The target is a Mor transcription activator domain-containing protein from the Bacteroidota/Chlorobiota group.

Target sequence: MNDIFEKIEREDLTEDLTLIADAMGIDVVRNLMRTLSGMYIYIPRVSRLERFVKRYMTENAERPFKEIALDLNVSSQYLWKLRRNSGK

Starting minibinder: SMTLREKAYALASIMSEGLLKNAEEVESEVEPDEEAISKGKESYIVIFTARDKNGKPTVPVFKISPP

Computed backbone of the complex, before any changes:
Amino acid sequence: MNDIFEKIEREDLTEDLTLIADAMGIDVVRNLMRTLSGMYIYIPRVSRLERFVKRYMTENAERPFKEIALDLNVSSQYLWKLRRNSGK
Amino acid sequence: SMTLREKAYALASIMSEGLLKNAEEVESEVEPDEEAISKGKESYIVIFTARDKNGKPTVPVFKISPP
Repeated sequence: MNDIFEKIEREDLTEDLTLIADAMGIDVVRNLMRTLSGMYIYIPRVSRLERFVKRYMTENAERPFKEIALDLNVSSQYLWKLRRNSGK
Repeated sequence: SMTLREKAYALASIMSEGLLKNAEEVESEVEPDEEAISKGKESYIVIFTARDKNGKPTVPVFKISPP
């Protein structure tokens, strides 16, 4: 059986797909193309997901902001501003 | 053919396998993107929590929508 997606190499990929292949392996990219081609897949920074960040902070309220910020790959300053703006 | 919701779960499955090659644990969550829905667009958010052997988490996030 000839699976065309198995013939795709890293050098064939677009810049965005190359980033995914470097992070997770080219087989992930092949599976994405096999199953999800033609879709728009956008990778936002976590800081763009304010509802999720607020929920994560609430669920981890016992932990220092520095640890939460490391989990989310944001600054502690960002979390402080977000907490202040959400009605304290 | 697959619905967008089913495609979001497929994205979760595919990316979880990729993340597990470098992480000890991976959890995923699939949610409707309510911001996009408020603008009349269908979209889903897929959120992962991946932990390495030292317990350090990362939280990669993806949005998926039709063209």

The structures and outcomes here are all computed predictions, with no binding measurements behind them.

What happens with F48L, in the binder's second strand? The calculation favors it. The starting design has no reliable placement on the target, whereas this candidate does. Leu48 itself makes no lasting contact with the target, so the contacts don't explain the gain, though the smaller side chain may suit the binder's own fold. This becomes the parent sequence, on which further swaps are made.

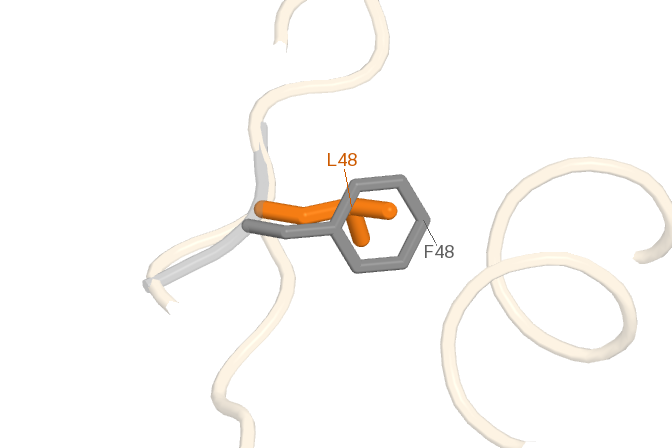
F48L, with the old side chain in gray and the new one in orange; target residues, blue in close-ups, are too distant to appear here. Here and below, any dashes link polar atoms that lie close in one sampled model; only those that persist from model to model count as bonds in the text.

How do L11D and M15Y fare together in the first helix? They are strongly disfavored. In the parent sequence, Leu11 rests against target Leu36 and Ile41, and Met15 against target Met24 and Leu32. After the swaps, the binder has no dependable position. A charge and a larger, more polar ring probably suit this greasy surface poorly, though either could be responsible.

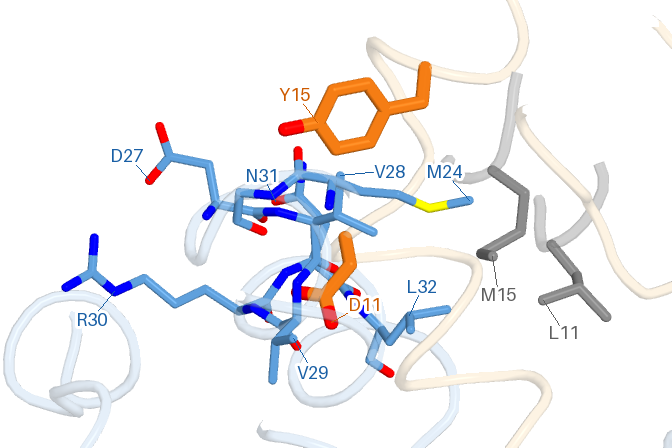
L11D and M15Y overlaid on the earlier design's pose, near target residues including Met24, Val28 and Leu32.

What about V61P, in the third strand? The calculation disfavors it. Binder Val61 sits against target Pro44 and Leu49, and with proline there the docking becomes uncertain. The new residue directly follows binder Pro60, and two consecutive prolines may restrict the backbone too much.

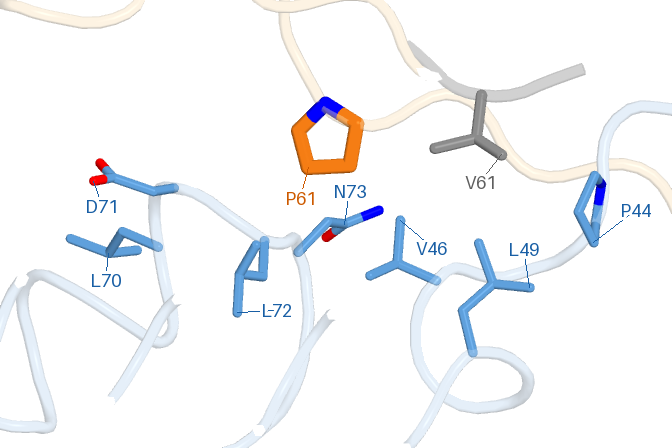
V61P laid onto the earlier design's pose, with target Pro44, Val46 and Leu49 among the residues shown.

Does pairing E34L in the second helix with F62W in the third strand help? No, this candidate is disfavored. Binder Glu34 only grazes target Arg51, while Phe62 lies against target Ile41 and Ile43. With both replaced, no clear complex emerges. Tryptophan may be too bulky there, or the lost negative charge may matter.

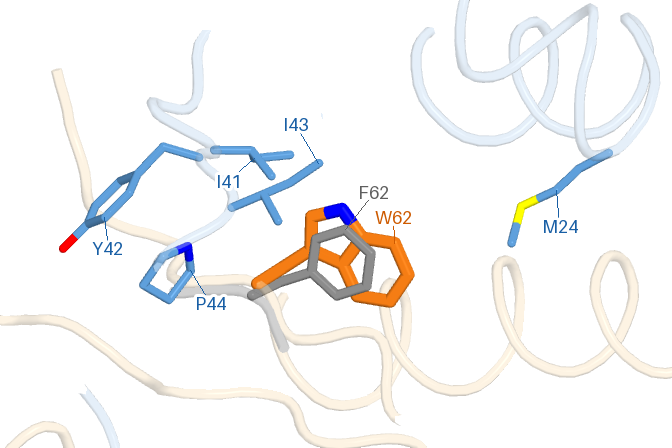
F62W beside target Met24, Ile41, Tyr42, Ile43 and Pro44.

How does the first helix respond to I14W and G18V? The calculation comes down heavily against them. Binder Ile14 nestles among target Val28, Asn31 and Leu32, and Gly18 just reaches target Met24 and Val28. The candidate cannot be placed with confidence. Both swaps add bulk on the same helix face, which could hold it away from the target.

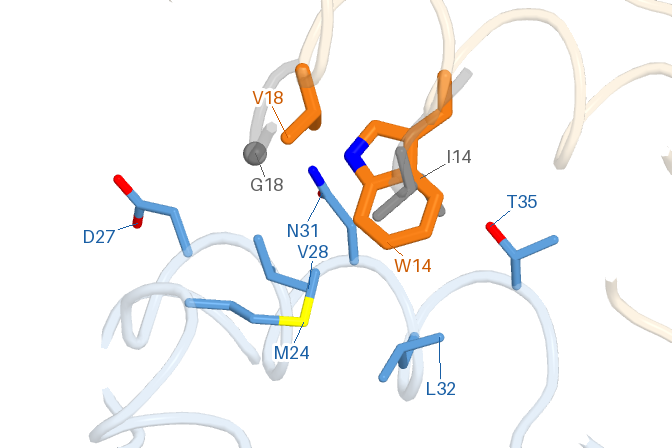
I14W and G18V with nearby target residues, including Met24, Val28, Asn31 and Leu32.

What comes of F62T in the third strand plus P66M in the tail? The pair is strongly disfavored. In the parent sequence, Phe62 covers target Ile41 and Ile43, and Pro66 brushes target Met39 and Tyr40. No convincing arrangement survives the swaps. Small, polar threonine is plausibly a poor substitute for an aromatic ring, but its effect can't be separated from that of P66M.

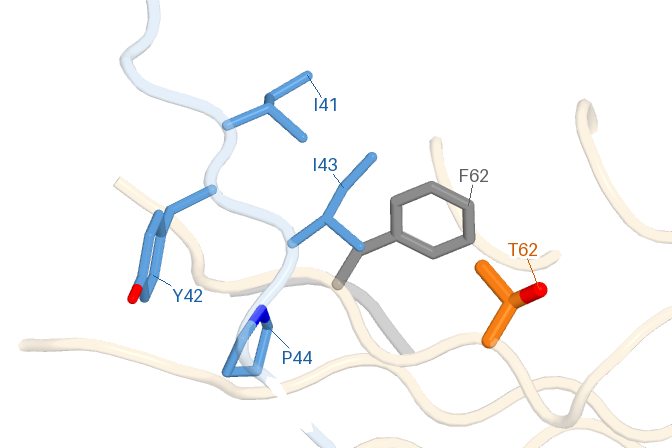
F62T superimposed on the earlier design's pose, beside target Ile41, Tyr42, Ile43 and Pro44.

And I64V, on its own in the third strand? It is disfavored by the calculation. Binder Ile64 fits against target Leu36, Met39 and Ile41, and with valine the binder's placement is in doubt. Valine is just one carbon smaller, which suggests that reach into this hydrophobic patch matters.

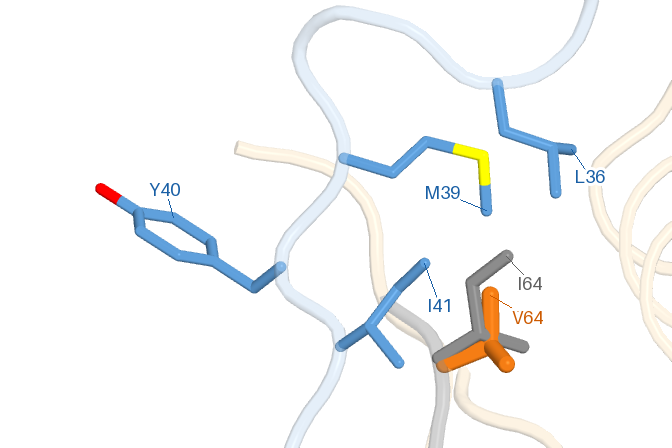
I64V next to target Leu36, Met39, Tyr40 and Ile41.

What do T3S, near the binder's N-terminus, and V59I, in its third strand, do together? They are strongly favored. Position 3 has no persistent target contact before or after. Val59 touches target Phe52, and Ile59 keeps that contact while also reaching target Tyr56. Fuller packing against these aromatic rings is the likely explanation, although neither swap is tested alone. Both enter the parent sequence.

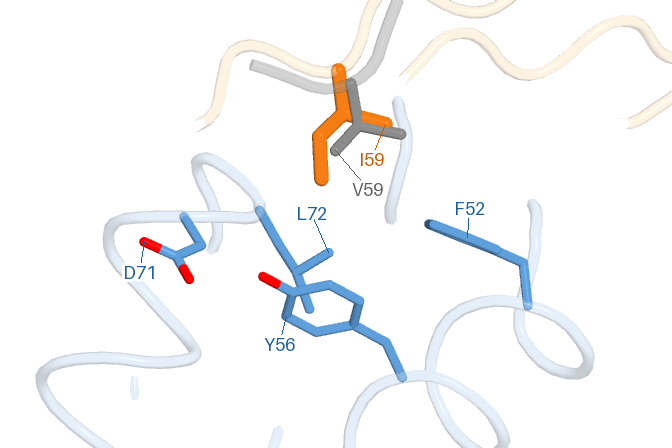
V59I with target Phe52, Tyr56, Asp71 and Leu72.

How does V61P do alongside S13E in the first helix? The calculation strongly disfavors the combination. Binder Ser13 has no regular partner on the target, Val61 still meets target Pro44 and Leu49, and the candidate loses its defined docking. The adjacent prolines may again be at fault, with an unknown contribution from the new charge.

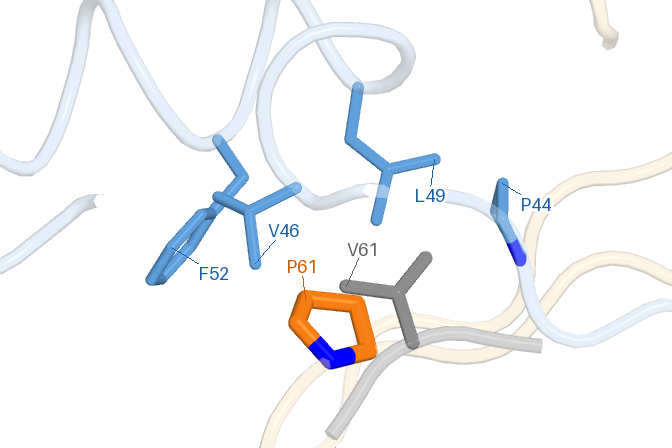
V61P near target Pro44, Val46, Leu49 and Phe52.

What if V61P comes with E29I, in the first strand? This candidate is also disfavored by a wide margin. Binder Glu29 forms a salt bridge with target Arg55, which isoleucine cannot make, and Val61's fit against target Pro44 and Leu49 is altered at the same time. Either change could account for the unreliable complex that results.

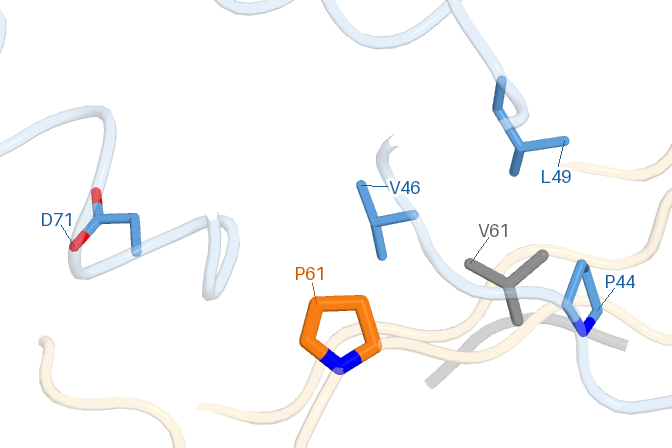
V61P placed on the earlier design's pose, with target Pro44, Val46, Leu49 and Asp71.

Where do V61D and K63F, both in the third strand, lead? To a strongly disfavored candidate, with no settled position on the target. Aspartate brings a charge to where Val61 meets the target's nonpolar Pro44 and Leu49. Binder Lys63 lies along target Tyr42 and Pro44 and shares a backbone hydrogen bond with Tyr42. Phenylalanine could in principle keep that bond, so the trouble may be its bulk, burial of the aspartate, or both.

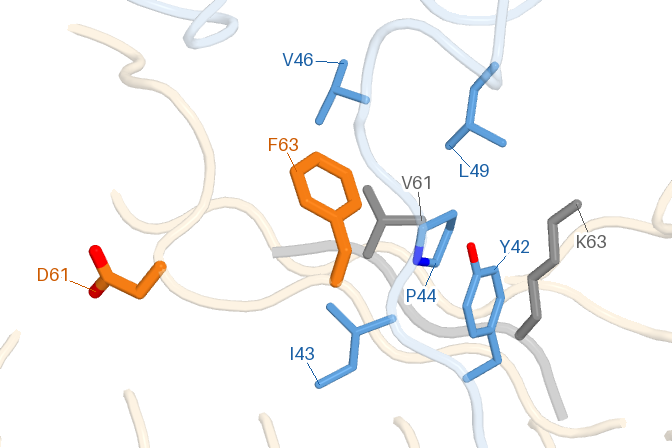
V61D and K63F overlaid on the earlier design's pose, by target Tyr42, Ile43, Pro44, Val46 and Leu49.

Does T49I, in the second strand, make a difference? Yes, it is favored by the calculation. Binder Thr49 makes no consistent contact, but Ile49 reaches target Phe52, the ring that binder Ile59 already touches. Trading a hydroxyl for more hydrocarbon probably extends that hydrophobic cluster, while keeping the beta-branched shape that suits a strand. The swap joins the parent sequence.

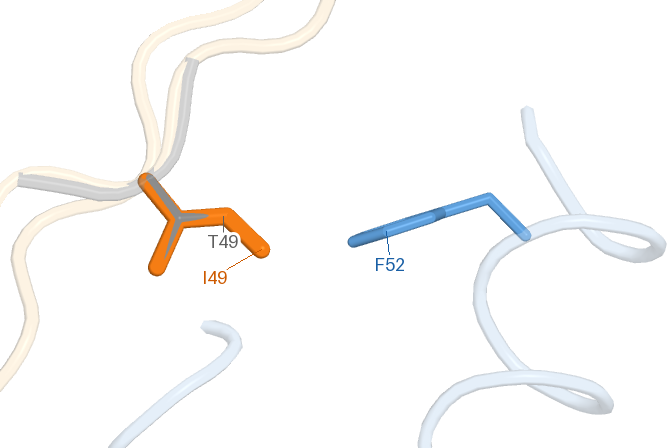
T49I beside target Phe52.

How does V61P alone fare in this updated parent sequence? It is strongly disfavored. Binder Val61 still leans on target Pro44 and Leu49, and replacing it leaves no trustworthy model of the complex. The added packing at binder position 49 evidently does not offset the cost of a proline following Pro60.

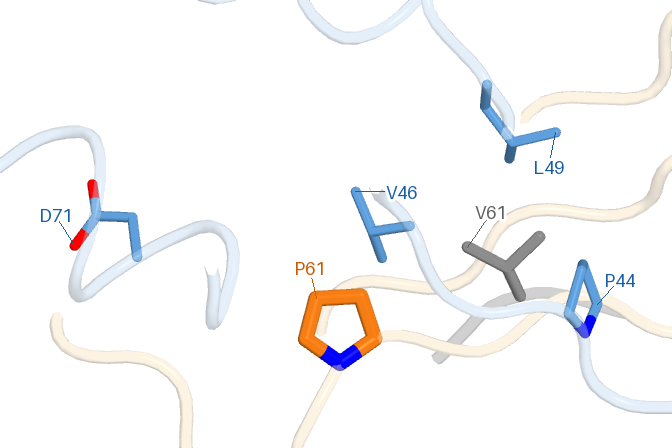
V61P set onto the earlier design's pose, near target Pro44, Val46, Leu49 and Asp71.

What is the effect of N22Q in the first helix with S43Q in a loop? The calculation disfavors them heavily. Binder Asn22 only skims target Ala23, and Ser43 has no stable target contact, yet the candidate's docking is unresolved. These contacts don't explain so large a loss.

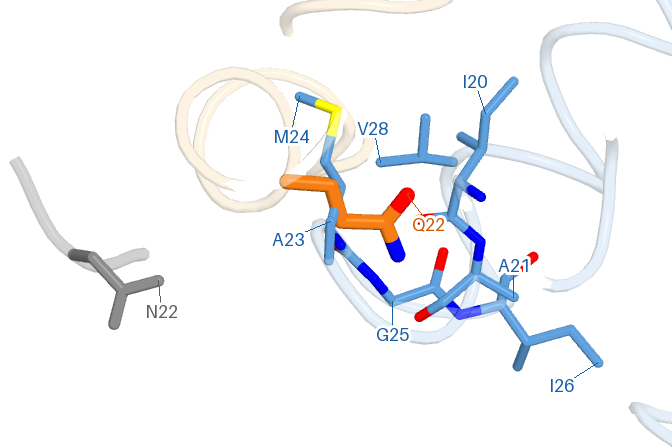
N22Q laid over the earlier design's pose, with target residues including Ala23, Met24 and Gly25.

And N22Q by itself? The calculation is essentially indifferent. Gln22 gives up the faint touch on target Ala23 at no apparent cost. That points to S43Q, alone or in combination, as the previous candidate's problem, perhaps through an effect on the binder's loop. The parent sequence keeps Asn22.

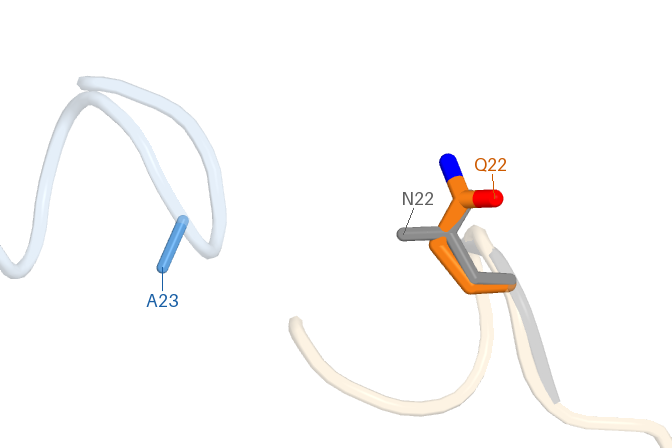
N22Q next to target Ala23.

What happens when S43Q is combined with V61P? The result is strongly disfavored. Of the two original binder residues, only Val61 steadily engages the target, at Pro44 and Leu49, and the candidate finds no secure placement. V61P alone already does this to the same parent sequence, so little more is learned about S43Q.

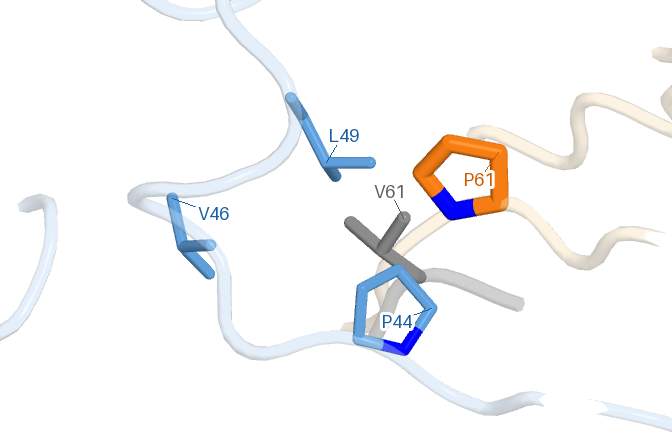
V61P with target Pro44, Val46 and Leu49.

Does F62Y, in the third strand, shift the balance? It is neither favored nor disfavored to any clear degree. Tyr62 lies on target Ile41 and Ile43 just as Phe62 does. The shared six-membered ring seems to do the work, with the hydroxyl tolerated but adding little. Phe62 stays.

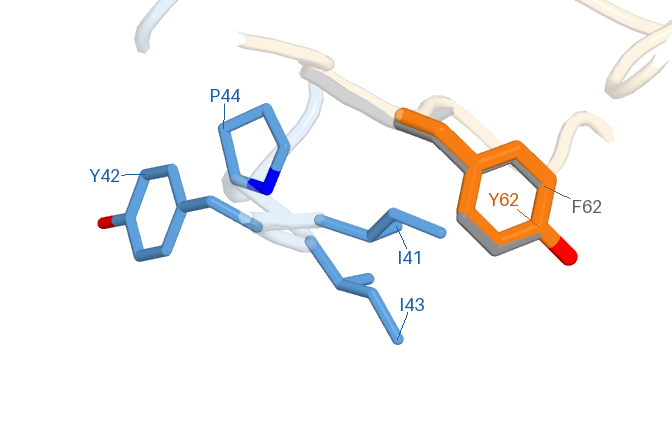
F62Y alongside target Ile41, Tyr42, Ile43 and Pro44.

What about the neighboring third-strand swaps P60I and V61P? The calculation favors them, and both are kept. Binder position 60 has no sustained target contact as either residue. Pro61 retains valine's contacts with target Pro44 and Leu49 and adds target Ile43 and Val46. Elsewhere, binder Ile59 gains target Leu72, while binder Ile64 loses target Leu36.

V61P alone is strongly disfavored in the same parent sequence, so P60I is what changes its fate. Removing the first proline plausibly frees the backbone to seat the second against the target. P60I is never tried alone, so how much Pro61 itself contributes remains open.

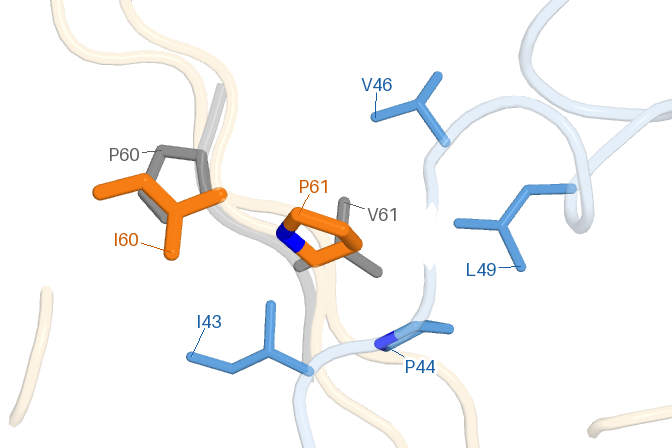
P60I and V61P with target Ile43, Pro44, Val46 and Leu49.

That candidate is the best overall. It carries T3S, F48L, T49I, V59I, P60I and V61P, has a confidently predicted interface, and is strongly favored over the starting design.

Final sequence: SMSLREKAYALASIMSEGLLKNAEEVESEVEPDEEAISKGKESYIVILIARDKNGKPTIIPFKISPP

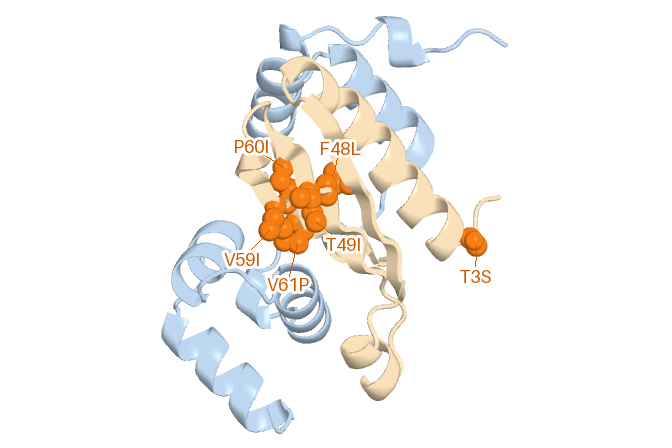
The whole final complex, with the target in pale blue, the binder in pale orange and the side chains that differ from the start as orange spheres.

So what does this target want from a binder? The predictions favor a broad hydrophobic interface, much of it carried by the binder's third strand. Isoleucines at binder positions 49 and 59 meet target Phe52, with Ile59 extending to target Tyr56 and Leu72. Position 61 suits a compact nonpolar residue against target Pro44 and Leu49: valine, or proline when isoleucine precedes it. Position 62 takes phenylalanine or tyrosine over target Ile41 and Ile43, and position 64 does better with isoleucine than valine.

On the binder's first helix, the favored designs keep Leu11, Ile14 and Met15, medium-sized nonpolar side chains facing the target patch around Met24, Leu32 and Leu36. Polar contacts complete the modelled interface. Binder Lys63 and Ser65 make backbone hydrogen bonds with target Tyr42 and Tyr40, and binder Glu29, Glu31 and Glu35 form salt bridges with the target's group of Arg48, Arg51 and Arg55.

The predictions disfavor consecutive prolines at binder positions 60 and 61. On the less certain evidence of paired swaps, they also argue against putting charges on the hydrophobic face, crowding the first helix with bulky residues, or changing Ser43 to glutamine. Binder positions 48 and 60 show that residues without a lasting target contact can still matter, and that a swap disfavored repeatedly can be part of a favored design once its neighbor changes.